A nanobody against an actinomycete monooxygenase

The nanobody covers a helix and a neighbouring strand on an antibiotic biosynthesis monooxygenase from Actinomycetes. The helix presents positively charged side chains followed by a hydrophobic patch, while the strand offers backbone for hydrogen bonding. Every structure and binding effect described here is computed, not measured.

Target sequence: MIVRMWEATIAPGRYDEAVEWVRRDLVKRALFTAGCMAAEILVHEGSPASVVLLTRWDVAPVFAEGPPDGMFVRARAQHLQTLRPDIA

Starting nanobody: QVQLVESGGGLVQAGGSLRLSCAASGLTGGIPLSGWFRQAPGKEREFVAAIWRNGITDYADSVKGRFTISRDNSKNTQYLQMNSLKPEDTAVYYCAAVERRRGDGPSTSTYWGQGTQVTVSS

Numbering runs sequentially along each chain, without an antibody scheme. All mutations are in the binder. Each variant is made from and compared with the reference, the best design so far.

1. True or false: S107R, at a CDR3 serine that grazes target M37 and A38, weakens predicted binding? False; it barely shifts, and the reference stays. The arginine only skims the same residues, while binder I56 loses its contact with target R24.

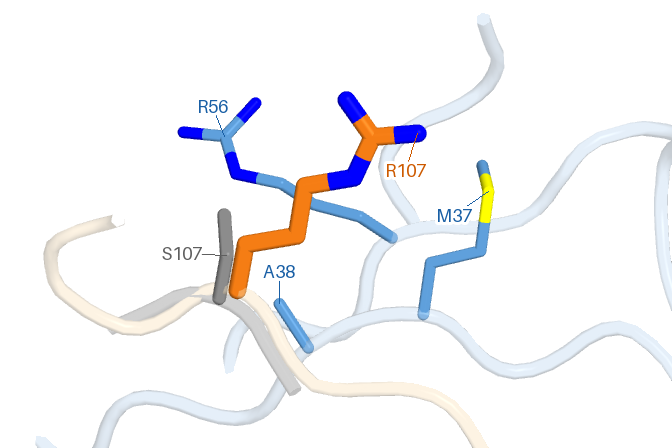
S107R beside target M37, A38 and R56, with the old side chain in gray, the new one in orange and target residues in blue. Each close-up shows one of several predicted models, with close polar atoms joined by dashes; the text goes by what most predictions agree on, which may be fewer bonds.

2. CDR3's T108 pairs backbone to backbone with target M37, and T110 hydrogen-bonds to the backbone of target L31. If T108L and T110V were made together, would binding suffer? Yes, it is predicted to, and both are dropped. No reliable binding position emerges. Losing hydroxyls near the target backbone may be costly, but the mutations' effects cannot be separated.

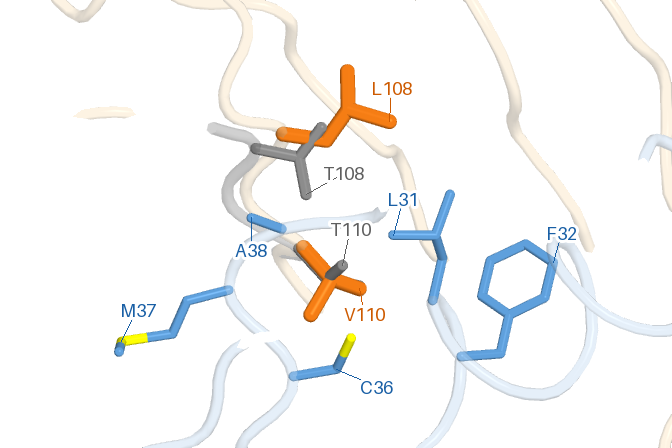
T108L and T110V laid onto the reference's pose, near target L31, F32 and M37.

3. Does T108S alone, at the threonine paired with target M37, weaken or strengthen binding? It weakens predicted binding and is set aside. The binder's placement becomes uncertain. Serine keeps the hydroxyl, so threonine's methyl branch may matter, perhaps by favoring an extended backbone.

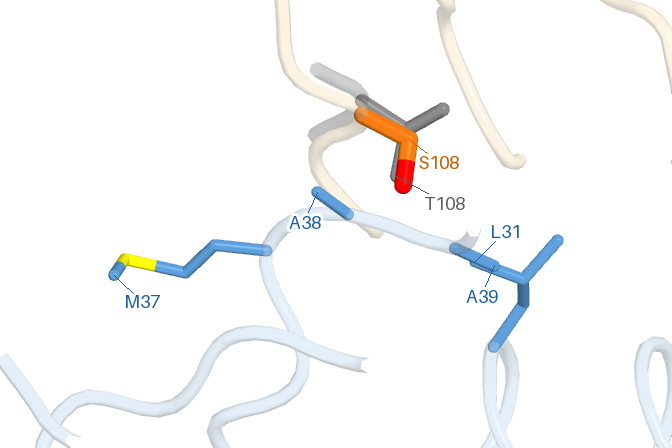
T108S laid onto the reference's pose, near target L31, M37 and A38.

4. True or false: S34A, at a CDR1 serine that brushes target F32, weakens the binder? False; predicted binding hardly moves, and the reference stands. Alanine brushes F32 too, suggesting the hydroxyl is dispensable. Elsewhere, binder T57's backbone gains a hydrogen bond to target R24, T108 adds one to M37's backbone, and P106 leaves target E40.

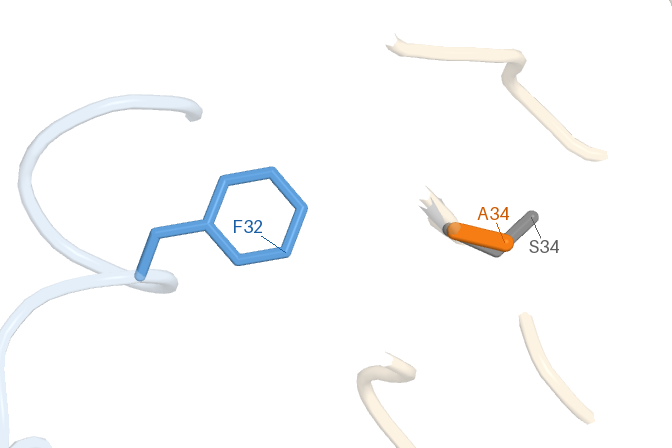
S34A beside target F32.

5. If A50I replaced the CDR2 alanine that lightly touches target K28 and F32, would binding suffer? Yes, predicted binding falls, so alanine stays. The complex has no dependable arrangement. The bulkier isoleucine probably crowds a tight space.

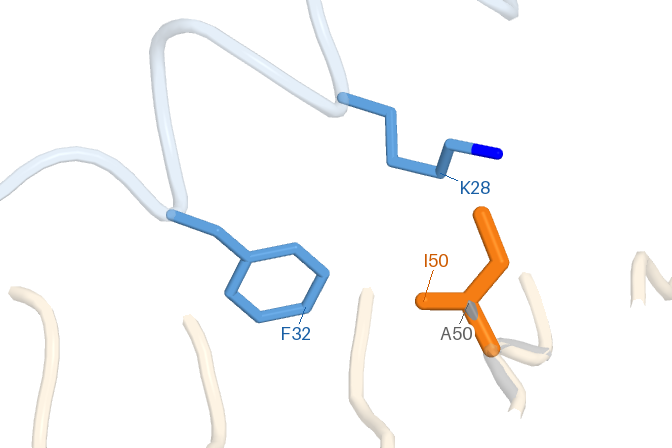
A50I laid onto the reference's pose, near target K28 and F32.

6. Does I56N, at a CDR2 isoleucine resting against target R24, weaken or strengthen binding? Neither, in the prediction, and the reference is unchanged. Asparagine also rests against R24, so a hydrophobic side chain seems unnecessary here. The surrounding contacts shift as they do with S34A.

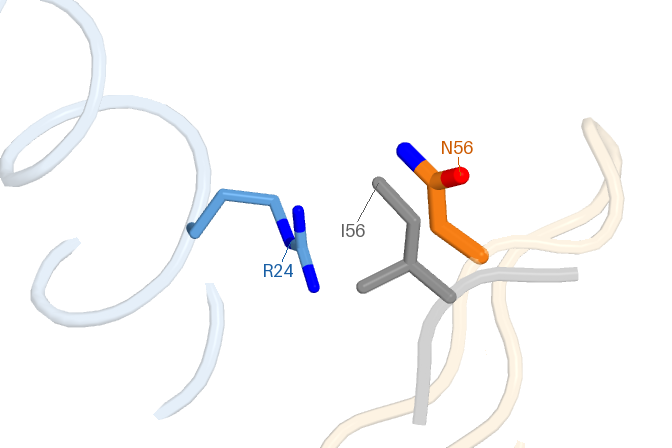
I56N beside target R24.

7. True or false: T110S, at the CDR3 threonine hydrogen-bonded to target L31's backbone, weakens the binder? False; predicted binding strengthens, and this becomes the reference. Serine lies against target F32 in place of that bond, perhaps fitting more easily without the methyl. The T57 and T108 bonds appear and P106 leaves E40, but the same happens in neutral variants, so those shifts alone do not explain the gain.

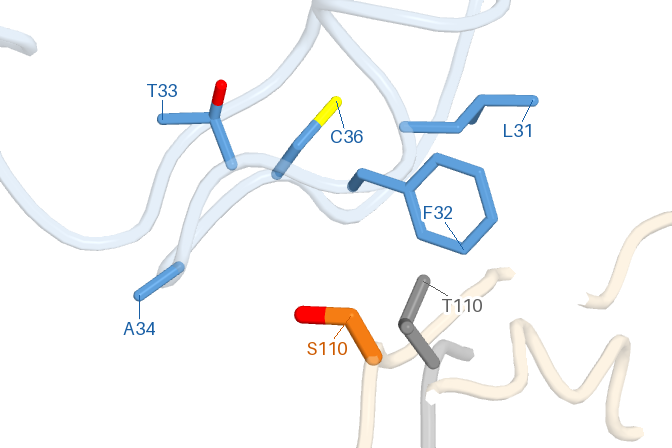
T110S beside target L31, F32 and T33.

8. If I56G removed the side chain that leans on target R24, would binding suffer? No, it is predicted to hold steady, and the T110S reference remains. Glycine scarcely reaches R24. Together with I56N, this suggests that the contact contributes little.

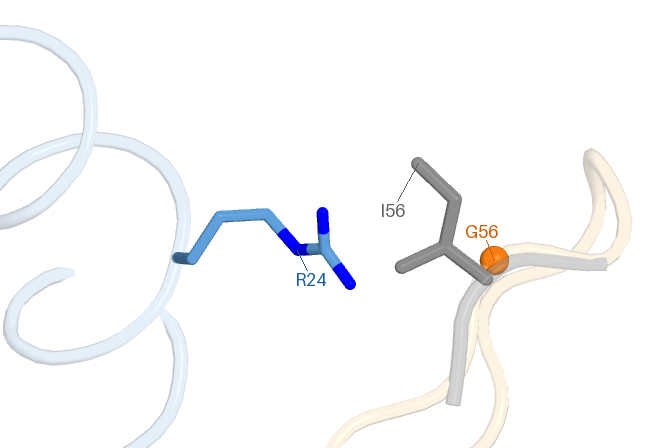
I56G beside target R24.

9. CDR2's D58 forms salt bridges with target R24 and K28. Does D58E weaken or strengthen binding? It weakens predicted binding sharply and is discarded. The binder finds no trustworthy placement. Glutamate keeps the charge but is one carbon longer, so the bridges probably depend on aspartate's exact reach.

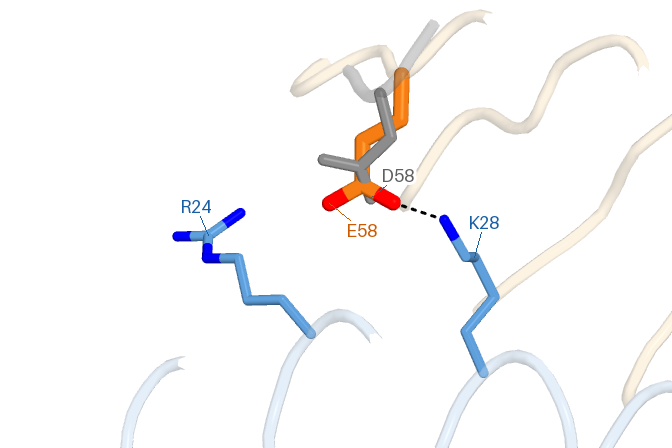
D58E beside target R24 and K28.

10. True or false: L33W, at the CDR1 leucine nestled against target K28, L31 and F32, weakens the binder? True; predicted binding drops steeply, and leucine stays. No convincing complex forms. Tryptophan is hydrophobic too, but its rings are probably too large for this spot.

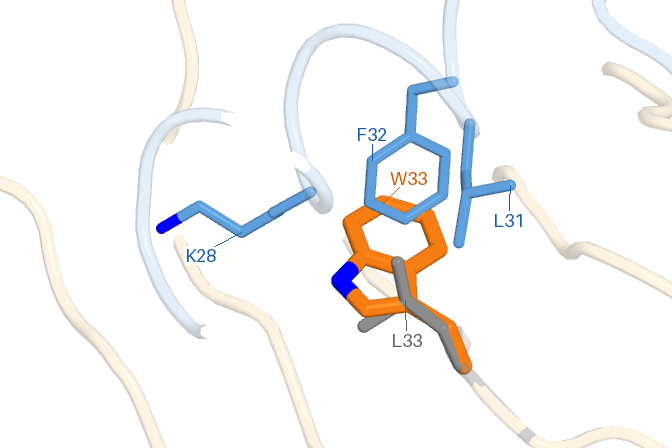
L33W laid onto the reference's pose, near target K28, L31 and F32.

11. In the current reference, T108 touches target L31 and hydrogen-bonds to M37's backbone through both its own backbone and its side chain. If T108Q were made, would binding suffer? Yes, severely in the prediction, so it is dropped. The binding position is unresolved. Glutamine is polar but long, and like serine it lacks the compact branch that seems to suit this position.

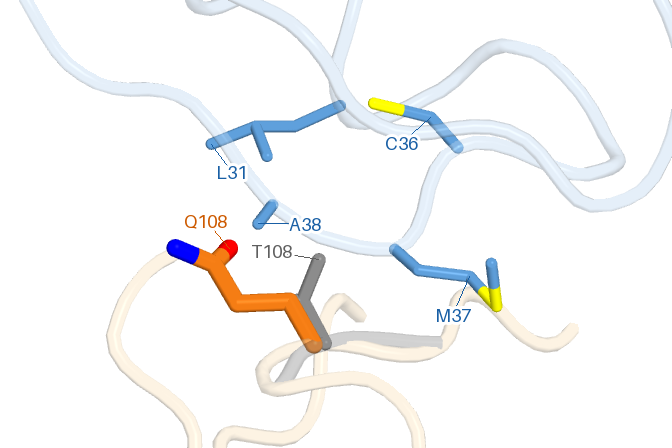
T108Q laid onto the reference's pose, near target L31, C36 and M37.

12. Does D58W, at the aspartate bridging target R24 and K28, weaken or strengthen binding? It greatly weakens predicted binding and is not kept. No clear docking arrangement remains. Tryptophan removes the charge and adds bulk, which fits the inference that this site needs a short acid.

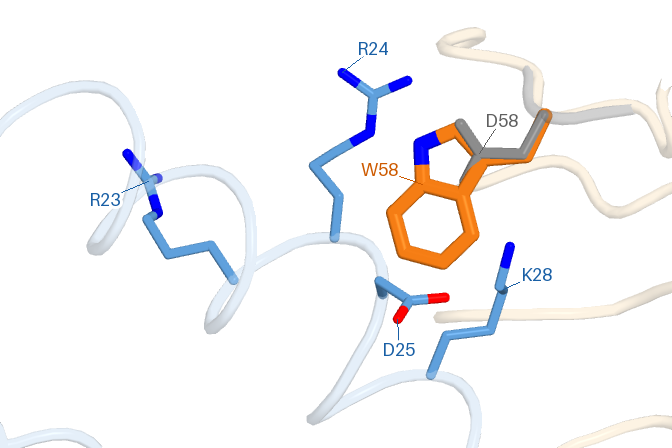
D58W laid onto the reference's pose, near target R23, R24 and K28.

13. True or false: V98I, at the CDR3 valine pressed against target L31 and F32, weakens the binder? True; the predicted loss is large, and valine stays. The binder cannot be placed with confidence. Isoleucine adds just one carbon, suggesting that this hydrophobic contact has little room to spare.

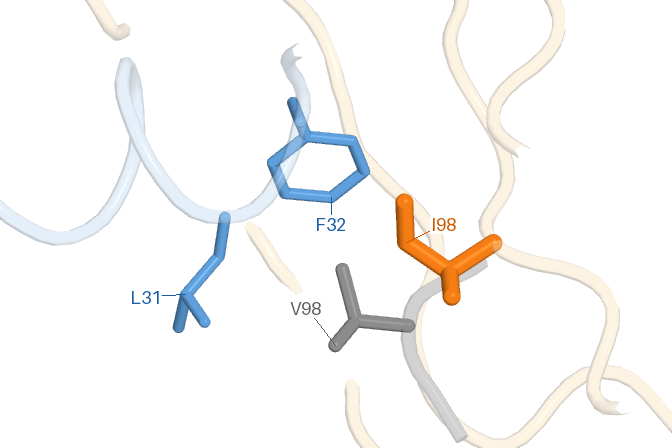
V98I beside target L31 and F32.

14. If L33N replaced the leucine lying against target K28, L31 and F32, would binding suffer? Yes, it is predicted to suffer heavily, and the reference holds. The modelled placement is unreliable. Asparagine is near leucine's size but polar; taken with L33W, this suggests that both size and hydrophobicity matter.

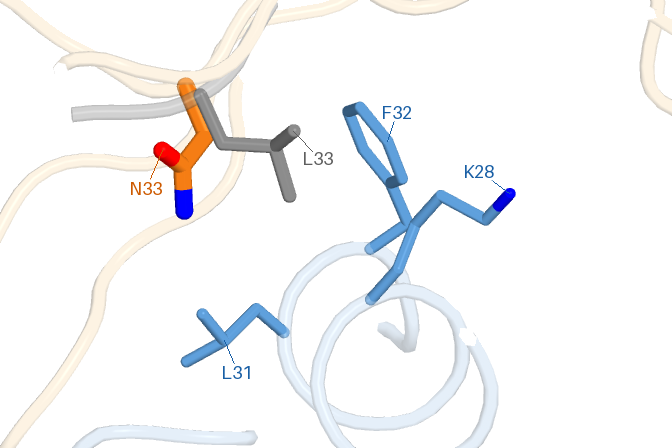
L33N laid onto the reference's pose, near target K28, L31 and F32.

15. With T110S in place, binder S107 just grazes target M37. Does S107R now weaken or strengthen binding? It strengthens predicted binding and joins the reference. Arginine now lies against M37, plausibly using the hydrocarbon part of its long side chain. Since the same mutation is neutral in the starting design, its value appears to depend on T110S.

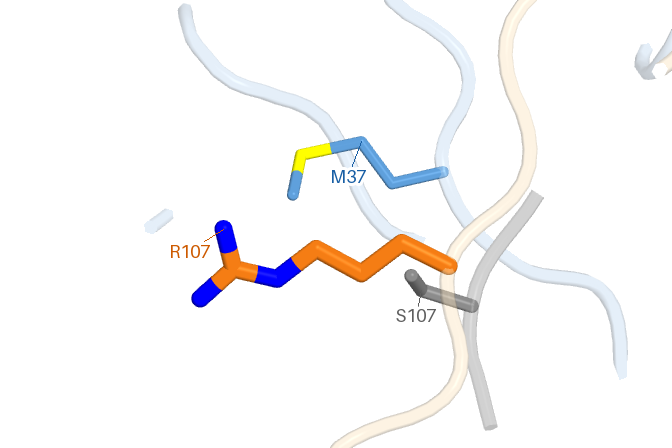
S107R beside target M37.

16. True or false: P32V, at a CDR1 proline with no lasting target contact, weakens the binder? False; predicted binding improves, and the mutation is carried forward. Valine makes no lasting contact either, so the contacts do not explain the gain. Removing proline's constraint might help the loop position neighbouring L33.

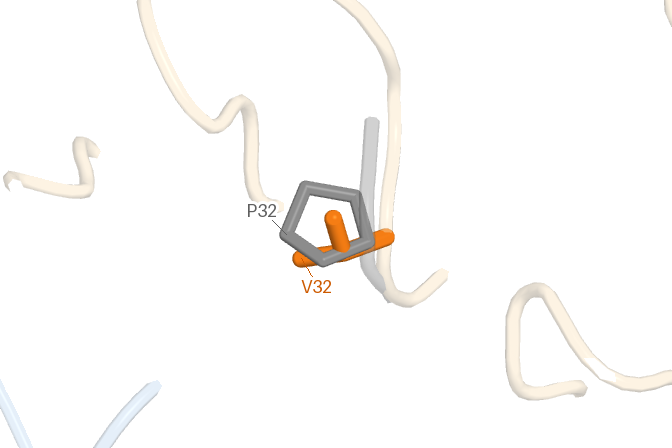
P32V, with no target residue close enough to be drawn.

17. CDR2's N54 has no consistent target contact, and CDR3's P106 skims target M37. If N54S and P106G were made together, would binding suffer? No, it is predicted to improve, and both are kept. Serine stays clear of the target and glycine still skims M37, while binder T108 gains hydrogen bonds to the backbone of target C36 and M37. A more flexible CDR3 might settle better against the strand, but neither mutation can be credited alone.

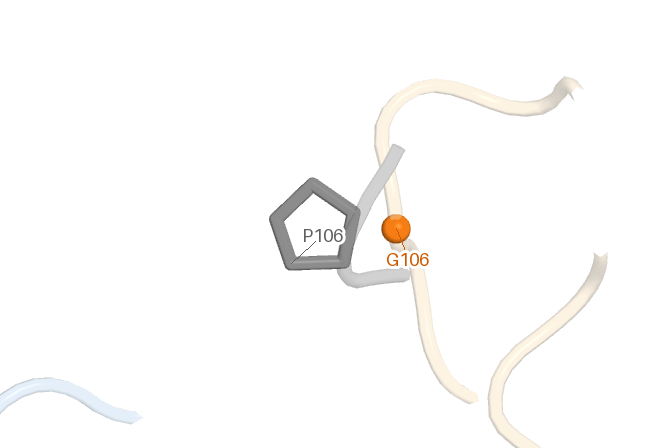
P106G, with no target residue close enough to be drawn.

The best design carries P32V, N54S, P106G, S107R and T110S. Its predicted binding is far better than the starting design's, though the modelled interface is only moderately certain.

Final nanobody: QVQLVESGGGLVQAGGSLRLSCAASGLTGGIVLSGWFRQAPGKEREFVAAIWRSGITDYADSVKGRFTISRDNSKNTQYLQMNSLKPEDTAVYYCAAVERRRGDGGRTSSYWGQGTQVTVSS

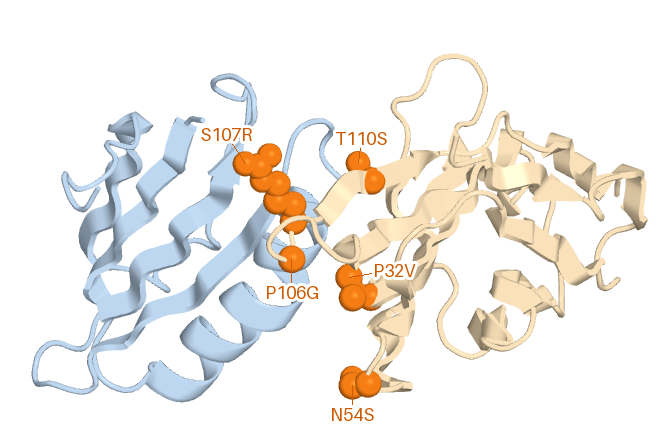
The whole final complex, with the target in pale blue, the binder in pale orange and side chains that differ from the start as orange spheres.

What does this target want from a binder? The predictions favor a short acid, aspartate at binder position 58, facing target R24 and K28. They favor closely fitted hydrophobic side chains, binder L33 and V98, against target L31 and F32, with small A50 nearby. Along the target's C36 and M37 backbone they favor threonine at 108, supported by serine at 110 and, with that serine present, arginine at 107. Binder F37, F47, W52 and A96 also line the helix, though their importance is untested.

Binder positions 34 and 56 tolerate the substitutions tried, and residues away from direct contact, such as binder position 32, can still improve predicted binding. The predictions argue against extra bulk at 33, 50 or 98, a polar side chain at 33, and replacing D58 or T108, even with a close chemical relative.